# Antibody variants against an oomycete molybdopterin synthase sulfur carrier subunit

How can an antibody cover nonpolar side chains on a protein surface while accommodating the charged groups beside them? Burying hydrocarbon is generally favorable, but stripping water from a charge is costly unless a partner replaces it. The molybdopterin synthase sulfur carrier subunit from Oomycota posed this problem at a site built mostly of strands and loops. All structures and outcomes described here were computational predictions, and none was tested experimentally.

Target sequence: MKIKVLYFASAREEIGLREEKLELPETDDKGVITLASLRRLLMDKYPQATATIESITLARNLEYSEDDVALQDGDEVALIPPISGG

Starting antibody Fv: VH: QITLKESGPTLVKPTQTLTLTCTVSGFSLTSYLVNWIRQPPGKALEWLGVIYYSGKADYNAAFMSRLTITKDNSKNQVVLTMNNMDPVDTATYYCARLAKRDFELWLDYWGQGTLVTVSS VL: DIQMTQSPSSLSASVGDRVTITCKASQDTDGAVAWYQQKPGKAPKLLIYDDSTRATGVPDRFSGSGYGTDFTFTISSLQPEDIATYFCQQQIMGTATFGQGTKLEIK

Folding the sequences together gives this model.
């Protein structure tokens, strides 16, 4: 499957990209590919940003989503760091 | 032709519940998000909330205890319900369509607005 | 929460003048900024989205720019029909935050 990942604010600065396209398998040995799978892949790819990636709630297709949500071909996933609550 | 139209105008008494219906045409509620925004007379725009593709909603924290947004995709309707109305809630209420490119977002079409007056 | 601080709150200018309105976001979220025109008694109308892209049918005298937390809206040559209130807006996910508006008058 092909997905687009978008990086905002501190995530963008730490990773050094605004966006990237990733090609992922539809499934692996553990079943369907989820947001948890993507989070782990990104933490491995960008060790300099591990803390930020670990703590962010990922947004899939304009909805904040839990890590157990399955990815689908054409998905857009954004890393948007929490906006300070004030 | 893309249109949004708010029901009303509406006069409500303090403590009553407001219900507004936004009827959309020219697009599907399964393909676009809709926001509710209000504007008290002579004041700035205040964002109230958004209804997502899934039918989940997010709300402005200042209003979330008394605000509910729902939709019916088959009727092309988005419904705002606001409990315990107060004279300070007197405003023009708008529904507006959220357009996107990736995660870049803007409100491209607005309803004409509807006046809600809260008065004893 | 994001605050959008818009300035000036009002301004008066002559036909043909260059007009500049600014918005400052309280945090750098990389969220894109849109600009709206609202004439008295009417709904807001989108002019600029994605910081600098003009909406369809918007004259080229209207422009936007910015990065980080500082955003600028410009009318290069003010026309009589540009009397309105102008709002900036930043959208993060489905959440909109509006500036307080700038009332523009012609001398």
């Amino acid at each position: 499957m092909k997905i687009k990942v978008l990086y905002f604010a501190s995530a963008r600065e730490e990773i050094g990209l605004r966006e990237e396209k990733l090609e992922l398998p539809e499934t692996d040995d553990k079943g369907v590919i989820t947001l948890a799978s993507l989070r782990r892949l990104l933490m491995d790819k960008y060790p300099q940003a591990t803390a930020t990636i670990e703590s962010i709630t990922l947004a899939r297709n304009l909805e904040y989503s839990e890590d157990d949500v399955a990815l689908q071909d054409g998905d857009e996933v954004a890393l948007i760091p929490p906006i300070s609550g004030g | 032709q893309i249109t949004l139209k708010e029901s009303g105008p509406t006069l409500v008494k303090p403590t009553q519940t407001l219900t507004l219906t936004c009827t959309v045409s020219g697009f599907s509620l399964t393909s676009y998000l809709v926001n509710w925004i209000r504007q008290p007379p002579g004041k700035a725009l205040e964002w109230l909330g958004v209804i997502y593709y899934s039918g989940k909603a997010d709300y402005n924290a200042a209003f979330m205890s008394r605000l509910t947004i729902t939709k019916d995709n088959s009727k092309n309707q988005v419904v705002l319900t606001m409990n315990n109305m107060d004279p300070v809630d007197t405003a023009t209420y708008y529904c507006a369509r959220l357009a996107k490119r990736d995660f870049e977002l803007w409100l491209d079409y607005w309803g004409q607005g509807t006046l809600v007056t809260v008065s004893s | 929460d994001i605050q959008m601080t818009q300035s000036p709150s009002s301004l008066s200018a002559s036909v043909g003048d260059r007009v500049t309105i600014t918005c400052k976001a309280s945090q750098d979220t990389d969220g894109a900024v849109a600009w709206y025109q609202q004439k008295p008694g009417k709904a807001p109308k989108l002019l600029i989205y994605d910081d600098s892209t003009r909406a369809t049918g918007v004259p080229d005298r209207f422009s936007g720019s910015g990065y980080g937390t500082d955003f600028t809206f410009t009318i290069s040559s003010l026309q009589p029909e540009d009397i309105a209130t102008y709002f900036c807006q930043q959208q993060i996910m489905g959440t909109a935050t509006f500036g307080q508006g700038t009332k523009l008058e012609i001398k």

The prefixes H: and L: mark the antibody's heavy and light chains, while unprefixed residues, such as the leucine L62, belong to the target. Numbering is sequential along each chain and follows no antibody scheme. Each candidate was compared with the working design, meaning the best one up to that point.

## 1. L:D30E

Lengthening an acidic side chain in CDR-L1 with L:D30E left predicted binding essentially unchanged. The aspartate had formed a hydrogen bond to the backbone of A9 and a salt bridge with the helix residue R12, and glutamate preserved both. The site apparently tolerated an extra methylene behind the carboxylate, but the mutation offered no advantage and was not kept.

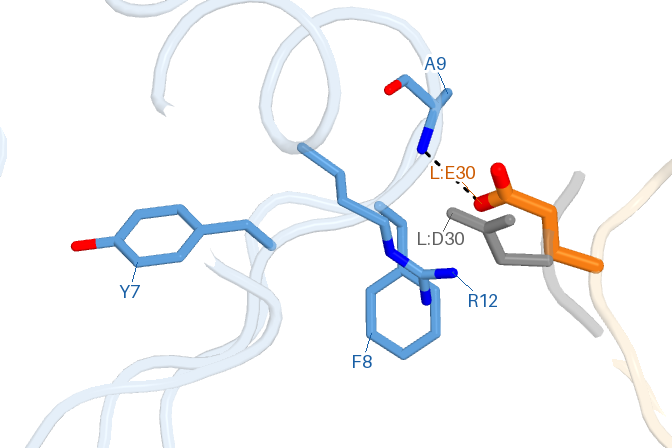
L:D30E is shown with the old side chain in gray, the new one in orange, and target residues Y7, F8, A9 and R12 in blue. Throughout, dashed lines are the polar contacts of just the one model drawn; the text goes by what most predictions agree on, which may be fewer bonds.

## 2. H:S54Y + L:I92V

The pair H:S54Y + L:I92V was predicted to diminish binding and was set aside. In CDR-H2, H:S54 had hydrogen-bonded to E63, while L:I92 in CDR-L3 had rested against I83. The candidate could not be placed reliably on the target, so its contacts were unknown. Tyrosine may have been too bulky, or valine too short, but the effects could not be separated.

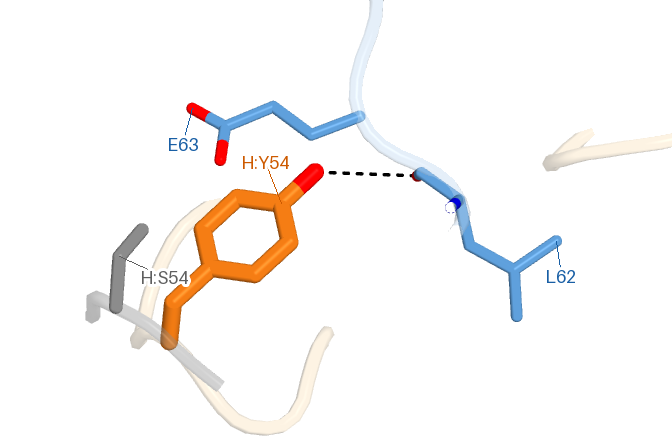
H:S54Y is shown beside target residues L62 and E63.

## 3. L:M93G

A large drop in predicted binding followed L:M93G in CDR-L3. The methionine had lain against A59, L62, E63, Y64 and I80, and without it the model found no dependable binding arrangement. Glycine removes the side chain and loosens the backbone, either of which could have undermined this part of the interface. Methionine stayed.

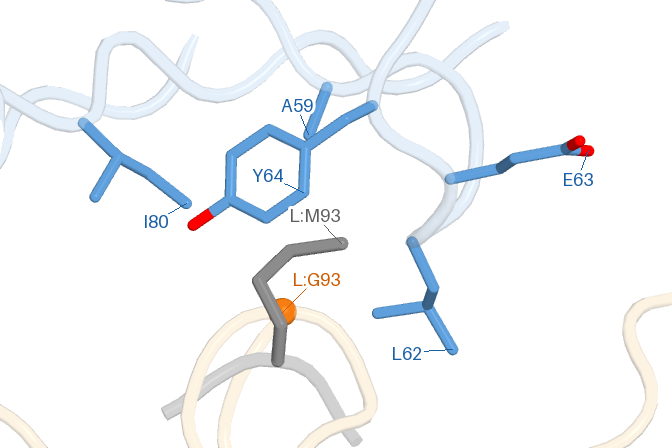
L:M93G appears with target residues A59, L62, E63, Y64 and I80.

## 4. L:M93F

An aromatic ring at the same position, L:M93F, was predicted to diminish binding, though less severely than glycine. Again the placement was too uncertain for new contacts to be read. Hydrophobicity alone seemed insufficient, perhaps because a rigid, flat ring fitted the space less readily than a nonaromatic chain. The starting sequence remained the working design.

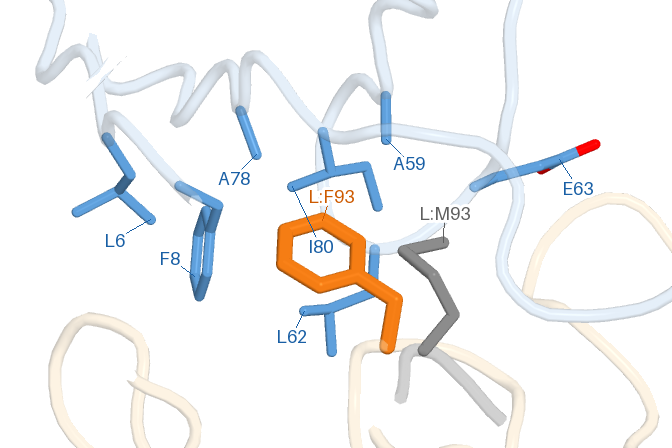
Target residues L6, F8, A59, L62, E63, A78 and I80 are drawn around L:M93F.

## 5. L:G31M

In CDR-L1, L:G31M was predicted to boost binding. Glycine had made no consistent contact with the target, whereas methionine reached F8 and I80. Covering these nonpolar side chains probably supplied the gain, outweighing the loss of a contact between H:F103 and N61. This candidate became the working design.

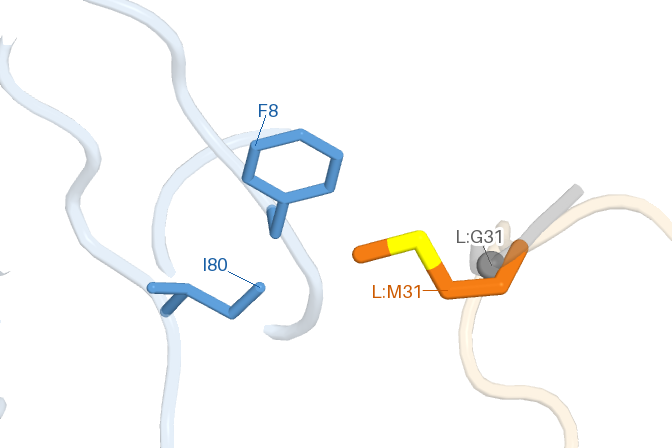
L:G31M is shown with target residues F8 and I80.

## 6. H:Y53L

The CDR-H2 mutation H:Y53L made little difference to predicted binding and was not adopted. Tyrosine had leaned on L62, while leucine met N61 instead. Elsewhere, H:D102 lost contact with L6, H:F103 with A59, and L:D30 with the A9 backbone. The contacts alone did not explain why these losses cost so little.

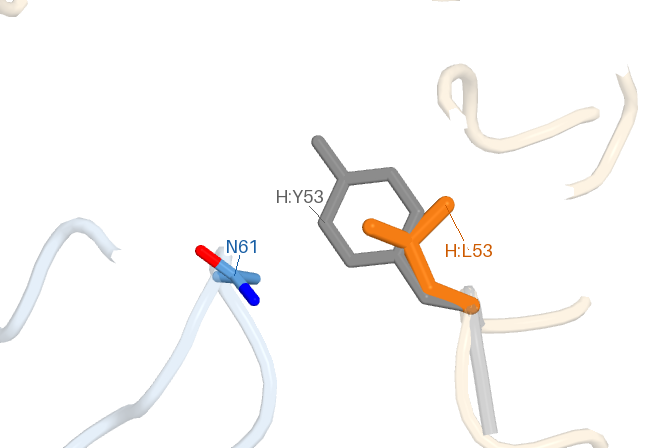
H:Y53L is shown near target residue N61, with the old binder laid onto the new pose.

## 7. H:K100H

With H:K100H in CDR-H3, the model predicted a large boost in binding, and the mutation was carried forward. Both lysine and histidine lay against L62. Lysine's salt bridge with E76, present at the start, was already absent from the working design.

The gains appeared elsewhere: H:F103 reached V77, H:E104 formed a salt bridge with R18, and L:Q27 gained a hydrogen bond to S84. Compact and mostly uncharged, histidine may have been easier to bury beside a leucine, letting the antibody settle differently, although its own contact did not establish this.

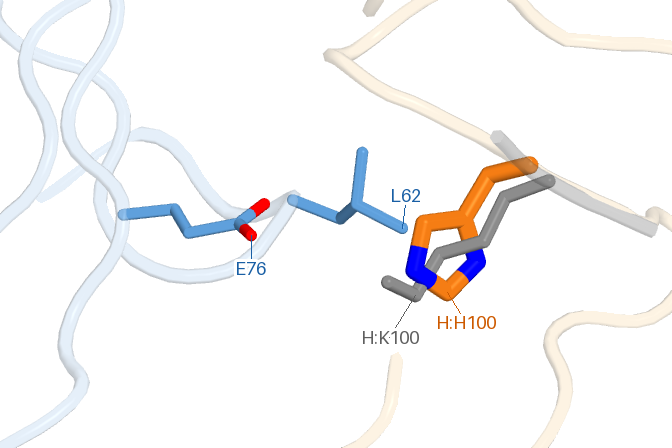
H:K100H appears alongside target residues L62 and E76.

## 8. H:E104I + H:L105F

Changing neighboring CDR-H3 residues with H:E104I + H:L105F diminished predicted binding. Isoleucine gave up the salt bridge with R18 and only grazed F8, while phenylalanine contacted L62 just as leucine had. H:F103 also lost V77, and L:Q27 lost its hydrogen bonding to S84. The more hydrophobic pair seemed to disturb the fit without covering much new surface, and neither mutation was kept.

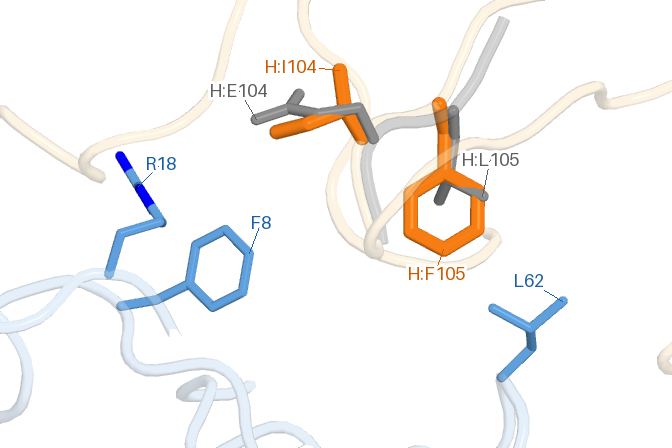
H:E104I + H:L105F is shown with target residues F8, R18 and L62.

## 9. L:Q27S + L:M93W

Together, L:Q27S + L:M93W were predicted to diminish binding sharply and were discarded. The CDR-L1 glutamine had touched S84 and hydrogen-bonded to its backbone and side chain, but the shorter serine made no lasting contact. Tryptophan still met L62, E63 and Y64, yet lost A59 and I80 and traded a backbone hydrogen bond with Y64 for a bond to the L62 backbone.

L:M31 also lost I80, and the H:S54 backbone lost its bond to E63. A poor aromatic fit would agree with candidate 4, although the missing glutamine could have contributed too.

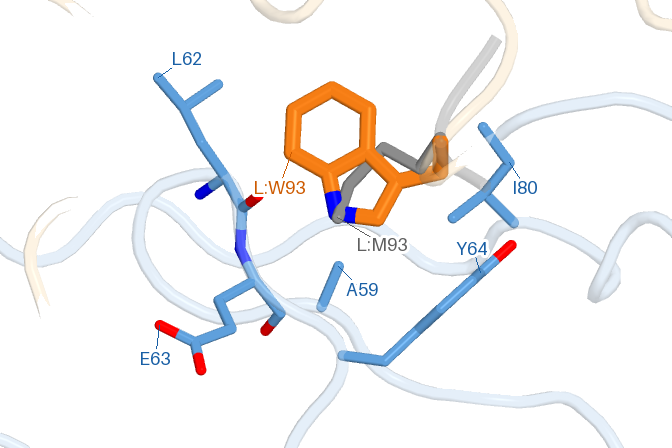
L:M93W is drawn among target residues A59, L62, E63, Y64 and I80.

## 10. H:E104R

Reversing a CDR-H3 charge with H:E104R left predicted binding about level, so glutamate stayed. Arginine lost the salt bridge with R18 and merely brushed F8. L:D30 also parted from R18 but gained contact with F8, and H:F103 regained N61. The bridge from H:E104 therefore looked dispensable, suggesting that its loss alone did not account for candidate 8.

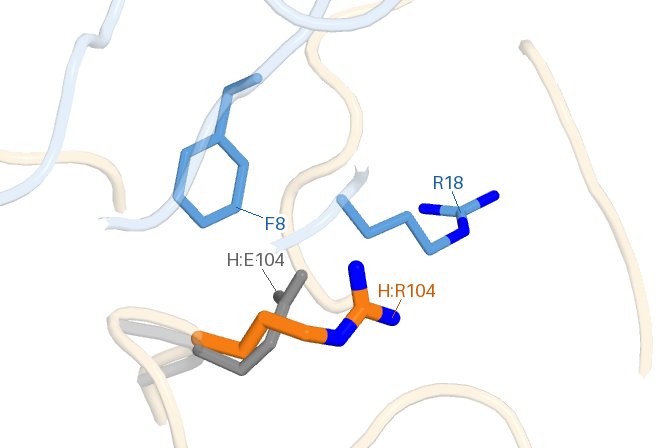
H:E104R is shown beside target residues F8 and R18.

## 11. H:D102S + H:F103L

Predicted binding fell steeply with the CDR-H3 pair H:D102S + H:F103L. Aspartate had formed a salt bridge with K4 and touched L6, while lying close to the like charges of E19 and E76. Serine exchanged all of this for a hydrogen bond to E19.

The phenylalanine had spanned L6, F8, A59, L62, E76, V77 and A78, a patch mostly on the strands. Leucine retained only L6, F8 and A78, adding I80. Nearby heavy-chain contacts rearranged around N61 and L62, and hydrogen bonds from the H:S54 backbone to E63 and from L:D30 to A9 disappeared. Reduced coverage was a plausible cause, but the lost salt bridge might also have mattered. The pair was dropped.

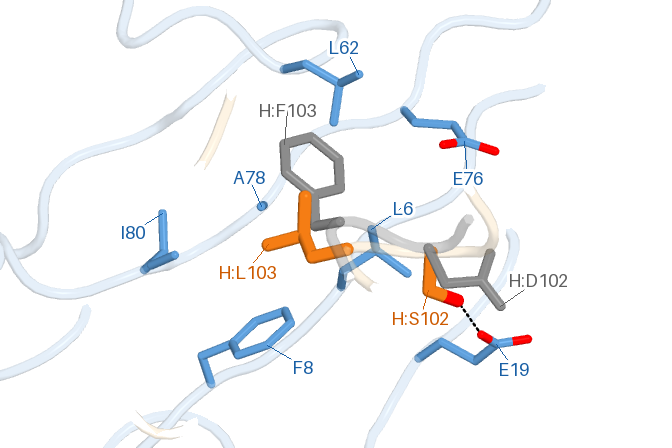
H:D102S + H:F103L appears with target residues L6, F8, E19, L62, E76, A78 and I80.

## 12. H:F103I

On its own, H:F103I was predicted to diminish binding greatly. Isoleucine touched F8, L62 and I80 but no longer reached L6, A59 or the strand from E76 to A78. Although H:L33 picked up L62, H:Y53 lost it, and the H:S54 backbone bond to E63 and the H:E104 bridge to R18 vanished. A smaller, branched hydrocarbon apparently could not replace the broad ring, which was retained.

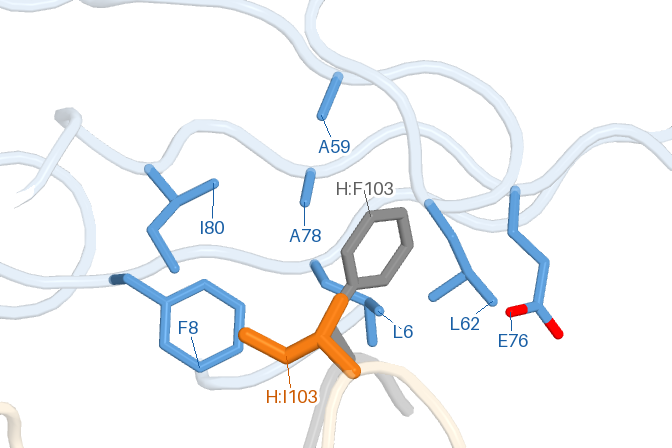
Target residues L6, F8, A59, L62, E76, A78 and I80 are drawn around H:F103I.

## 13. H:F103S

The small, polar replacement H:F103S also brought a large predicted loss of binding and was rejected. No trustworthy pose emerged to compare with phenylalanine's extensive contacts. Serine offers very little nonpolar surface, so the result supported the inference that this patch favored a large hydrophobic ring.

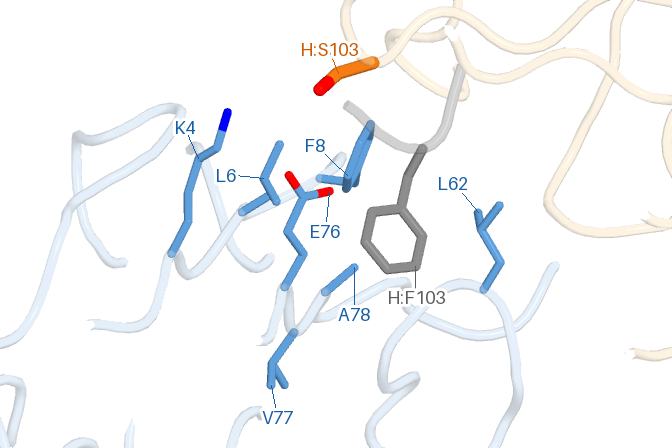
H:F103S is laid onto the earlier design's pose, with target residues K4, L6, F8, L62, E76, V77 and A78.

## 14. H:S54R + L:D30A

Combining H:S54R + L:D30A was predicted to diminish binding, and the working design stood. In CDR-H2, arginine replaced serine's hydrogen bonds to E63 with packing and a salt bridge. In CDR-L1, alanine simply rested against R12, giving up aspartate's contacts with A9 and its salt bridges with R12 and R18.

H:Y52 shifted from E63 to Y64, H:Y53 reached E63, and H:D58 hydrogen-bonded to Y64. Meanwhile, L:Q27 lost a bond to S84 and L:M31 lost I80. The light-chain losses may have outweighed the heavy-chain gains, but neither mutation was tested alone.

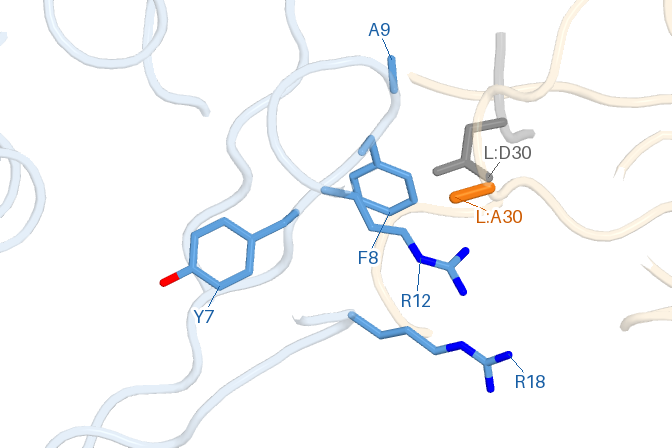
L:D30A is shown with target residues Y7, F8, A9, R12 and R18.

## 15. L:M31F + L:M93L

Replacing methionines in CDR-L1 and CDR-L3 with L:M31F + L:M93L boosted predicted binding, and both mutations were adopted. Phenylalanine kept the contacts with F8 and I80. Leucine held on to L62, E63 and Y64, including the backbone hydrogen bond to Y64, but released A59 and I80. The framework residue L:D1 gained a backbone-to-backbone hydrogen bond with S84, while H:E104 lost its bridge to R18.

Both new side chains are less flexible than methionine and may have cost less to immobilize, and the ring may have suited F8. Neither mutation could be credited separately.

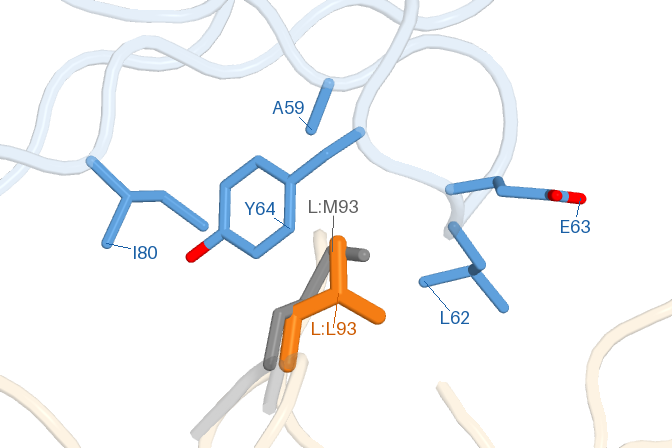
L:M93L appears with target residues A59, L62, E63, Y64 and I80.

## The resulting design and the target's preferences

Candidate 15 was the best overall. It differed from the start by H:K100H + L:G31F + L:M93L and was predicted to bind far better, with a confidently modelled interface.

Final sequence: VH: QITLKESGPTLVKPTQTLTLTCTVSGFSLTSYLVNWIRQPPGKALEWLGVIYYSGKADYNAAFMSRLTITKDNSKNQVVLTMNNMDPVDTATYYCARLAHRDFELWLDYWGQGTLVTVSS VL: DIQMTQSPSSLSASVGDRVTITCKASQDTDFAVAWYQQKPGKAPKLLIYDDSTRATGVPDRFSGSGYGTDFTFTISSLQPEDIATYFCQQQILGTATFGQGTKLEIK

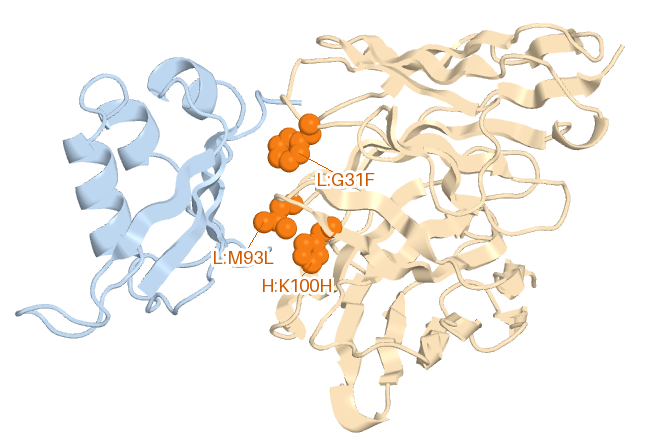
The whole final complex is shown with the target in pale blue, the binder in pale orange, and side chains that differ from the start as orange spheres.

The predictions favored nonpolar side chains shaped to their sites: a broad aromatic ring at H:F103 over the strands, a substantial hydrophobic residue at L:F31 against F8 and I80, and leucine or methionine at light-chain position 93 against the loop from L62 to Y64. Beside L62, they strongly preferred H:H100 to lysine.

Around these positions, the favored designs kept polar partners: an acid at L:D30 for A9 and R12, H:D102 for K4, H:S54 for E63, and L:Q27 for S84. The evidence for needing them came only from paired mutations. H:Y53 and H:E104 each tolerated the single replacement tried.

The predictions argued against shrinking H:F103, placing glycine or an aromatic ring at light-chain position 93, and assuming that more hydrophobicity or another salt bridge would help regardless of fit.